# Nanobody mutations against MepB

Target, the MepB protein from Bacillota: MDDKNFIRYIGDYRVHDSSIETILQNEDIIQVYLISNENEKIIVTFIDVKSMKSNRPEGMILYSISEMKEQPPFRKFIFVNWDEDNDASLEIIAKDCIFNN

Starting nanobody (numbered sequentially along the chain): QVQLQESGGGLVQTGGSLRLSCKASGRTSWLLVMAWSRQAPGKQREFVASINLRNGKPYYSGSVKGRFTVSRDNAKETVYLQMNDLKPEDSAVYYCAASNTWTSDASEVEYDYWGRGTQVTVSS

Predicted structure:
């Protein structure tokens, strides 16, 4: 991960070792549903989404959700794959990110 | 790896209709957008229509809006292009394309996968 562009981790400790269950999209709102290693459902909601780029994201086990530098007003979010040998990925560029249960 | 296979092209008279199909196979569960582009001899390839695979929302170029309809059958991973009121200027090789990137401006999508194309010829 590129340290100089890193801003912050999104969410709390439950994101680590969680998996992406499903991704729902309504217009420019995207909801990413995670399931924690304790079987808790976690929802991360992205508002005013400019783009989504993915490769097989459902089932990916997360190391983190990392916010990276992006040109304002947009924010860039990378769902960091726990498994370095796995090519699964998810990247979202949006104006806002809301972490809910 | 995704393979795209178009079908349904052919010869049709002005004012006629054709329906193109594009079947996606392989690692298709992450595809976010499928689209149709076309290229006439001596011209640049141009966007025709696209469809968001998660919500089914279509987008059309101005030259075909109102005459063409894009749709999908997610159970079979097939996208269709219904072409009505065809004109000689619609004659081209029509290509199916797909992307694992969605953008809010559909004209900015970059396509990772392309089919071989199917010829549509509209006679006067």
């Amino acid at each position: 991960m590129d340290d100089k562009n890193f801003i912050r981790y999104i969410g709390d400790y439950r994101v680590h070792d969680s998996s992406i269950e499903t991704i729902l999209q309504n217009e420019d709102i995207i909801q990413v549903y995670l399931i924690s290693n304790e079987n808790e459902k976690i929802i991360v909601t992205f508002i005013d989404v400019k783009s989504m780029k993915s490769n097989r994201p459902e089932g990916m086990i997360l190391y983190s959700i990392s916010e990276m530098k992006e040109q304002p007003p947009f924010r860039k979010f990378i769902f960091v794959n726990w498994d370095e040998d796995n090519d699964a990925s998810l990247e979202i560029i949006a104006k806002d990110c809301i972490f809910n249960n | 790896q995704v393979q795209l296979q178009e079908s349904g092209g052919g010869l049709v008279q002005t004012g006629g209709s054709l329906r193109l199909s594009c079947k996606a196979s392989g690692r298709t569960s992450w595809l976010l957008v499928m689209a149709w582009s076309r290229q006439a001899p001596g011209k640049q390839r141009e966007f025709v229509a696209s469809i968001n695979l998660r919500n089914g929302k279509p987008y059309y170029s101005g030259s075909v809006k109102g005459r063409f309809t894009v749709s999908r059958d997610n159970a079979k991973e097939t996208v269709y292009l219904q072409m009505n009121d065809l004109k000689p200027e619609d004659s081209a090789v029509y290509y199916c394309a797909a992307s694992n990137t969605w953008t809010s401006d559909a004209s900015e999508v970059e396509y990772d996968y392309w089919g071989r194309g199917t010829q549509v010829t509209v006679s006067s």

All structures and binding effects described here came from computation rather than measurement.

## Step 1: N52→K

Binder N52, in CDR2, formed a hydrogen bond with target Q25. As long as N52→K was included, the binder was predicted to fall far short of the parent sequence, which was kept. The variant could not be placed reliably on the target. Lysine was probably too long to reproduce the short amide's hydrogen bond.

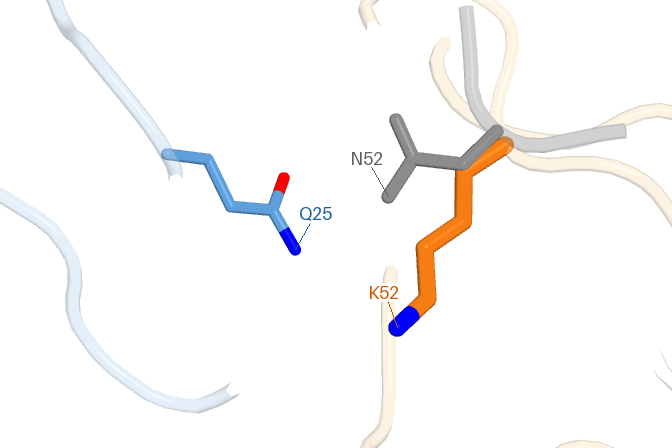
Binder N52→K beside target Q25, with the old side chain in gray, the new one in orange and the target in blue. In every panel, a dashed line is a polar contact in that particular model; some don't hold up in repeat predictions, and the text doesn't count them.

## Step 2: N55→L

Binder N55, in CDR2, only grazed target Q25 and E27. The computed verdict on N55→L was strongly detrimental, and it was dropped. Leucine packed against target Q25, but binder N52 lost its hydrogen bond to that residue and binder R54 stopped packing against target I23. The hydrophobic side chain may have displaced its loop neighbors.

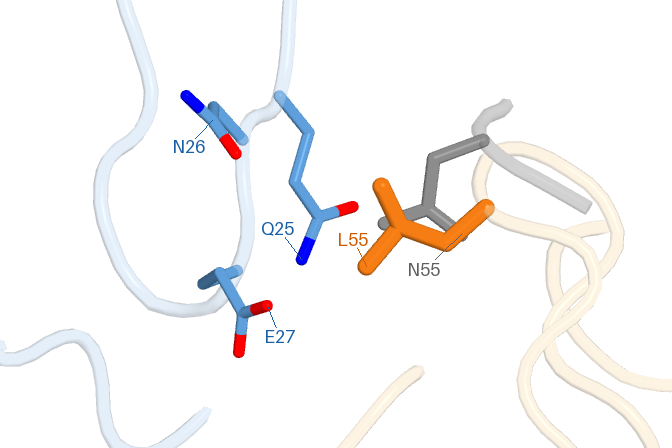
Binder N55→L with target Q25, N26 and E27.

## Step 3: N55→D

The same binder asparagine, at the edge of target Q25 and E27, became aspartate. Predicted affinity was maintained, and the parent sequence stayed unchanged. Aspartate hydrogen-bonded to the backbone of target E27, and binder W102 gained packing against E27. A small polar residue seemed to suit the loop, though repulsion between the two acids may have offset the new contacts.

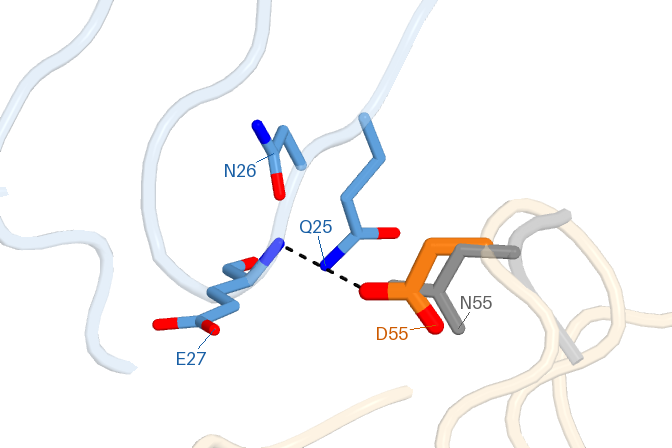
Binder N55→D with target Q25, N26 and E27.

## Step 4: T101→Y

Binder T101, in CDR3, rested against target K53. With T101→Y included, the binder was expected to underperform the parent sequence, so threonine stayed. Tyrosine reached target S51 as well as K53, but its large ring may have been awkward to accommodate against this strand.

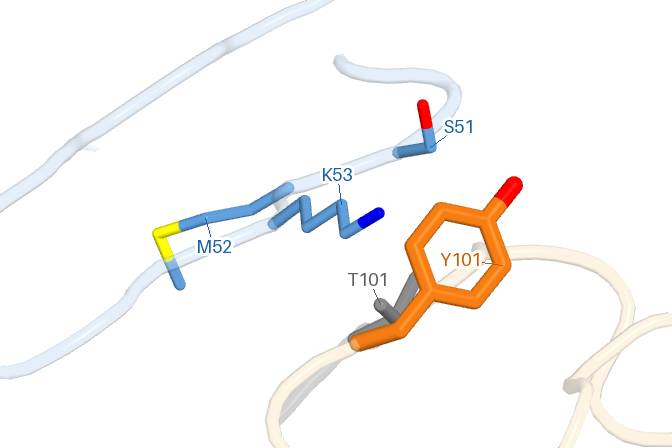
Binder T101→Y with target S51, M52 and K53.

## Step 5: R54→E

Binder R54, in CDR2, packed against target I23, hydrogen-bonded to its backbone and formed a salt bridge with target E58. Modelling judged R54→E highly detrimental, and it was discarded. No dependable binding arrangement emerged, probably because the charge reversal turned attraction to target E58 into repulsion.

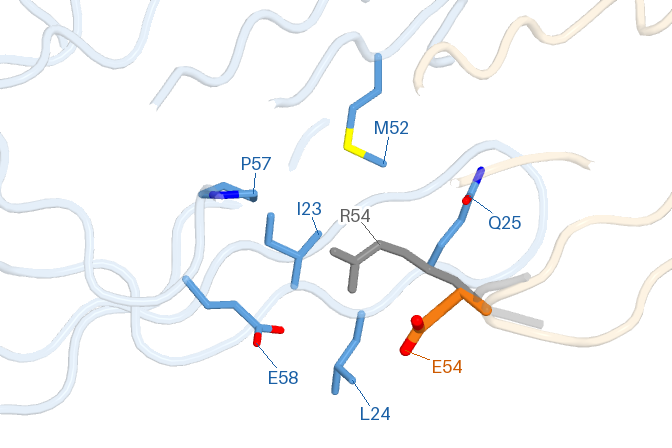
Binder R54→E with nearby target residues, including I23, Q25 and E58.

## Step 6: S104→E

Binder S104, in CDR3, lay against target K50, and their backbones shared a hydrogen bond. The S104→E variant's predicted affinity decreased sharply, so serine was retained. Glutamate kept both interactions, leaving the loss unexplained by the contacts. Placing an acid beside the target lysine did not produce a salt bridge.

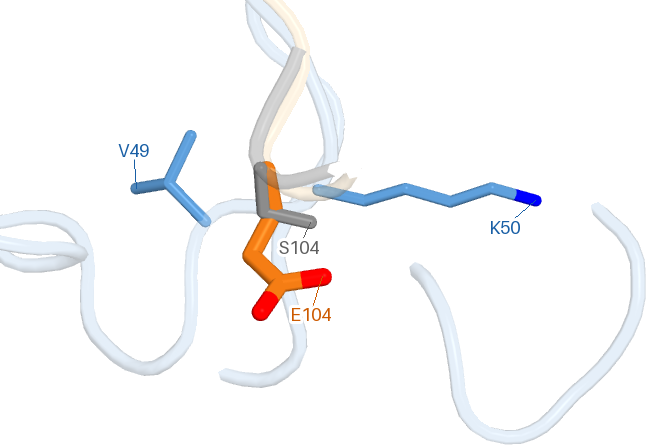
Binder S104→E with target V49 and K50.

## Step 7: N100→L

Binder N100, in CDR3, brushed target M52, K53 and S54. With N100→L, the binder was predicted to track the parent sequence closely, and the mutation was not adopted. Leucine made only marginal contact with target M52 and K53. Binder S29 gained a hydrogen bond to target N55 and packing against target R56, while binder S104 lost its packing against target K50. These shifts may have cancelled out.

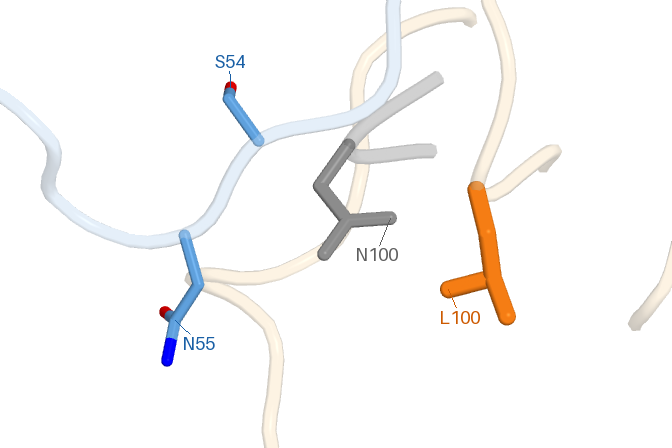
Binder N100→L with target S54 and N55.

## Step 8: T101→D

Aspartate replaced binder T101, the CDR3 residue packed against target K53. The computed verdict was severely detrimental, and the parent sequence stood. The bound position became uncertain, despite the prospect of pairing an acid with lysine. Together with the tyrosine result, this suggested a preference for a compact, uncharged side chain.

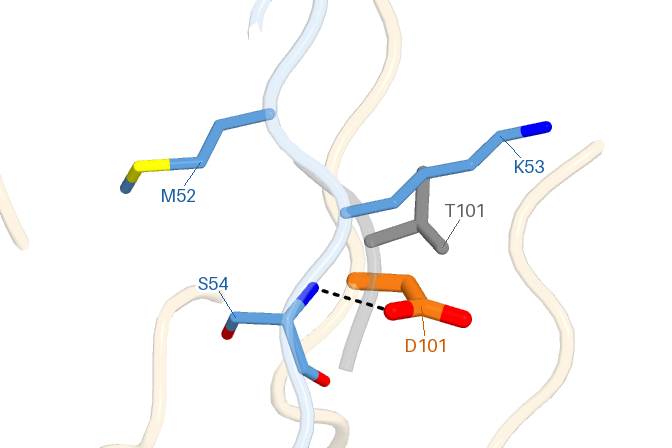
Binder T101→D with target M52, K53 and S54.

## Step 9: W102→F

Binder W102, in CDR3, packed against target Q25, V49 and S51 and made a main-chain hydrogen bond with target M52. The W102→F variant's modelled affinity fell steeply, so tryptophan stayed. No convincing complex was obtained. Although still aromatic, phenylalanine was probably too small to span the surface covered by the indole ring.

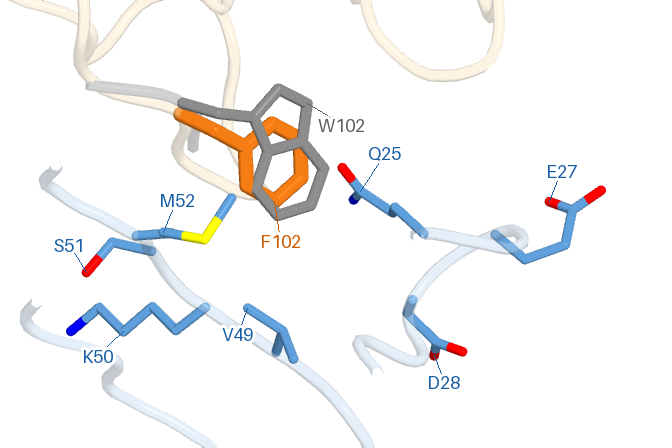
Binder W102→F with surrounding target residues, including Q25, V49, S51 and M52.

## Step 10: R54→K

Lysine replaced binder R54, which contacted target I23 and paired with target E58. As long as R54→K was present, the binder was predicted to lag far behind the parent sequence, and arginine was kept. The salt bridge survived, but the packing and hydrogen bond to target I23 disappeared. Positive charge alone apparently could not replace arginine's reach and broad guanidinium group.

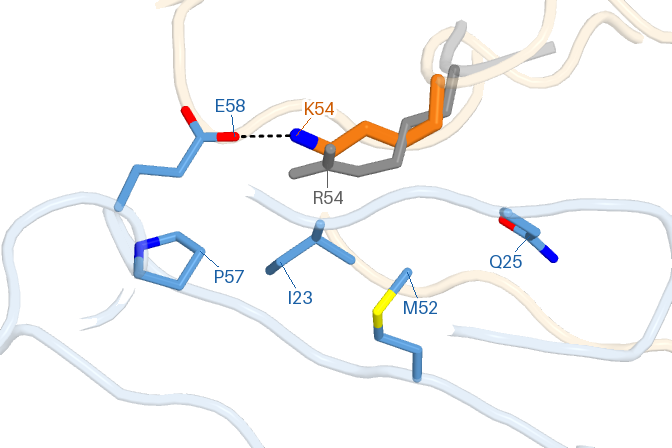
Binder R54→K with nearby target residues, including I23 and E58.

## Step 11: A106→Q

Binder A106, in CDR3, had no persistent contact with the target. Modelling judged A106→Q beneficial, and it entered the parent sequence. Glutamine made no lasting contact either, so the contacts did not explain the gain. An indirect effect on loop shape was one possibility.

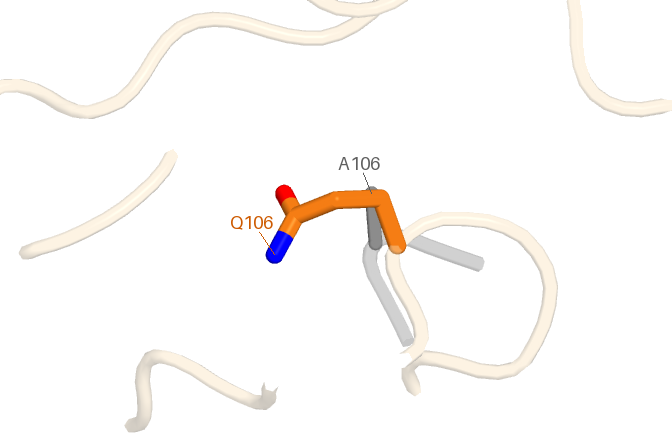
Binder A106→Q, with no target residue close enough to be drawn.

## Step 12: W30→R

In the updated parent sequence, binder W30 in CDR1 lay against target K53, S54 and N55. The W30→R variant's predicted affinity increased, and the mutation was carried forward. Arginine packed only against target N55, while binder T101 regained packing against target K53. Removing the bulky ring may have let CDR3 settle against the strand. Nearby target D87 might also have favored a positive charge, although arginine formed no salt bridge with it.

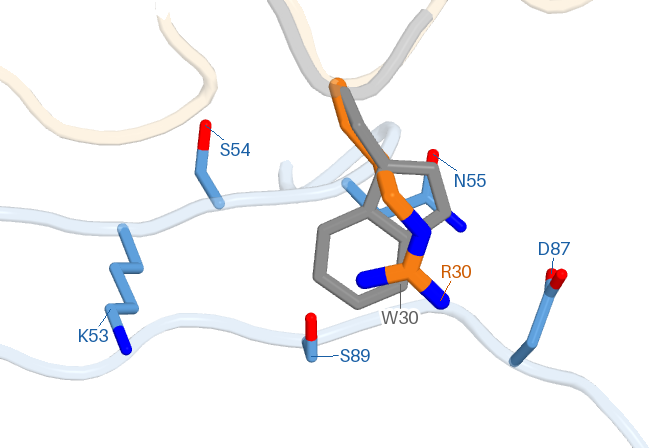
Binder W30→R with target K53, S54, N55, D87 and S89.

## Step 13: R54→D

Binder R54 still packed against target I23 and formed its salt bridge with target E58. With R54→D included, the binder was expected to underperform the parent sequence by a wide margin, and the mutation was rejected. The variant had no well-defined placement. Short and acidic, aspartate presumably lacked both the reach and the charge that this site favored.

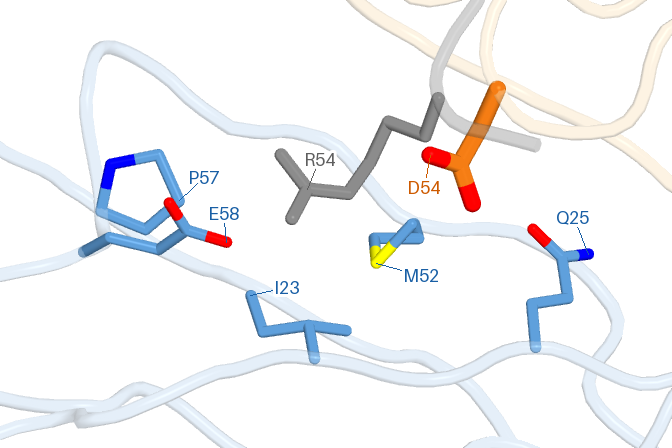
Binder R54→D with nearby target residues, including I23, P57 and E58.

## Step 14: K57→R

Binder K57, in CDR2, formed a salt bridge with E27 in a target loop. The computed verdict on K57→R was inconsequential, so lysine remained. Arginine preserved the bridge and added packing against the same glutamate. Here the positive charge seemed to matter more than the shape carrying it.

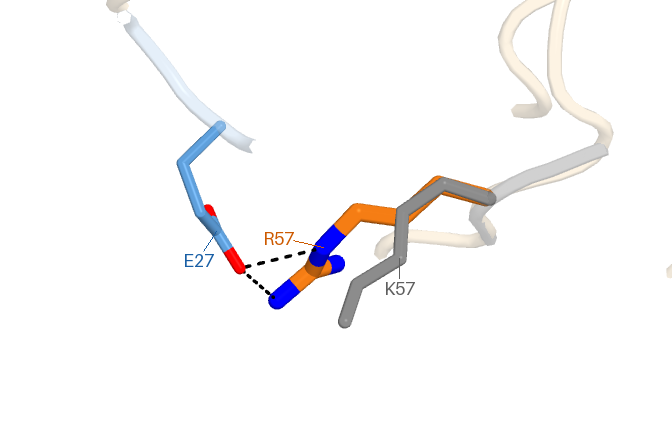
Binder K57→R with target E27.

## Step 15: L32→G

Binder L32, in CDR1, sat against target M52 and K53. The L32→G variant's predicted affinity decreased, and leucine was retained. Glycine made no stable target contact, and binder T101 lost its packing against target K53. Binder R30 gained a salt bridge with target D87, which apparently could not make up for the missing nonpolar packing.

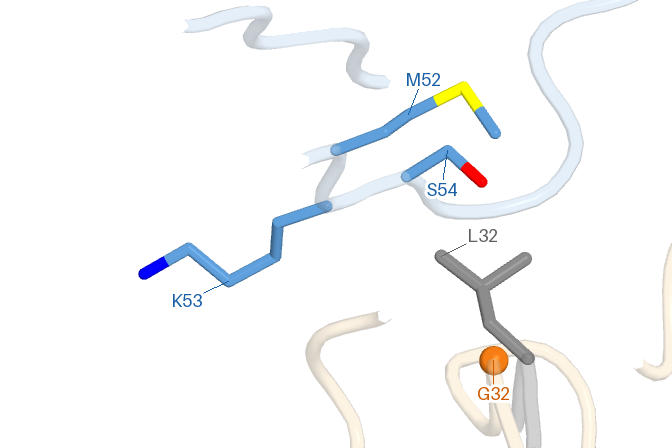
Binder L32→G with target M52, K53 and S54.

## Step 16: N100→E

Glutamate replaced binder N100, which lightly touched target M52, K53 and S54. With N100→E included, the binder was predicted to outbind the parent sequence, and the mutation was adopted. Glutamate only skimmed target M52 and K53, so direct contacts offered little explanation. Longer-range attraction to target K53 was plausible and would fit the lack of benefit from neutral leucine.

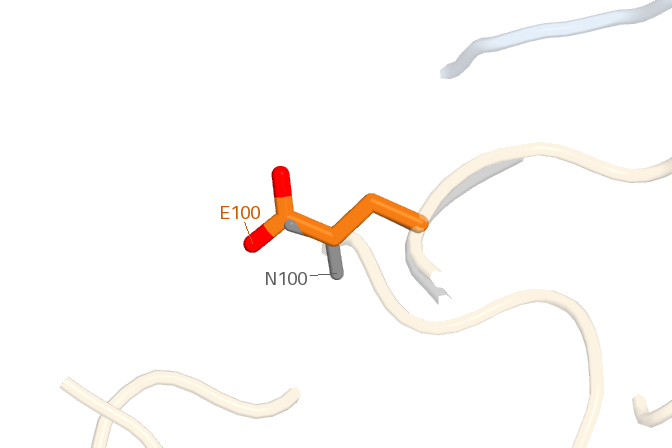
Binder N100→E, with no target residue near enough to be shown.

## Step 17: E100→Y

Tyrosine replaced the new binder E100, at the fringe of target M52 and K53. The modelled verdict was strongly detrimental, and glutamate stayed. Tyrosine made only glancing contact with target M52, K53 and S54, and binder T101 lost its packing against target K53. Both the loss of charge and crowding by the ring may have contributed.

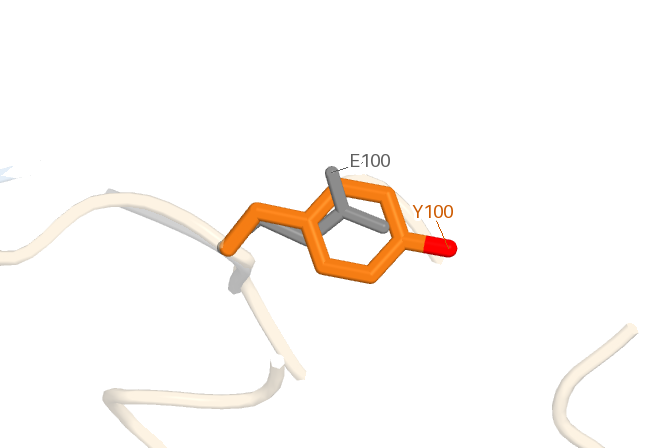
Binder E100→Y, with no target residue close enough to be drawn.

## The resulting design

The best design combined W30→R, N100→E and A106→Q. It was predicted to bind far better than the starting nanobody, with a confidently modelled interface.

Final sequence: QVQLQESGGGLVQTGGSLRLSCKASGRTSRLLVMAWSRQAPGKQREFVASINLRNGKPYYSGSVKGRFTVSRDNAKETVYLQMNDLKPEDSAVYYCAASETWTSDQSEVEYDYWGRGTQVTVSS

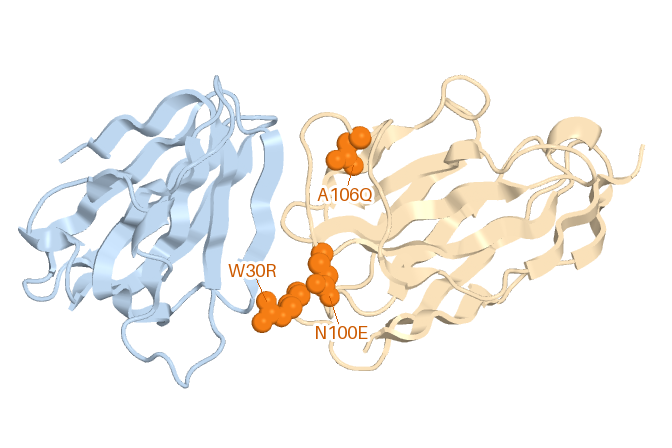
The final complex, with the target in pale blue, the binder in pale orange and the side chains changed by W30→R, N100→E and A106→Q as orange spheres.

## What the predictions favored against MepB

The predictions favored a CDR3 lying along the target strand from K50 to K53, held by backbone hydrogen bonds from binder W102 and S104. Packing there was best served by tryptophan at binder position 102, compact neutral threonine at 101 and hydrophobic leucine at 32. Shrinking W102 or L32, placing tyrosine or aspartate at 101, or placing glutamate at 104 weakened predicted binding.

In CDR2, the models favored asparagine over lysine at 52, facing target Q25, and specifically arginine at 54, engaging target I23 and E58. Lysine and both acids were poor substitutes for that arginine. Binder position 55 accepted a small polar residue but not leucine, while 57 accepted either lysine or arginine opposite target E27.

The predicted gains came from around this core: arginine at binder position 30, beside the S29 that hydrogen-bonded to target N55 and R56, glutamate rather than tyrosine at 100, and glutamine at 106. Overall, the predictions favored preserving the central side chains and placing polar or charged residues at the margins, while extra packing alone did not ensure a gain.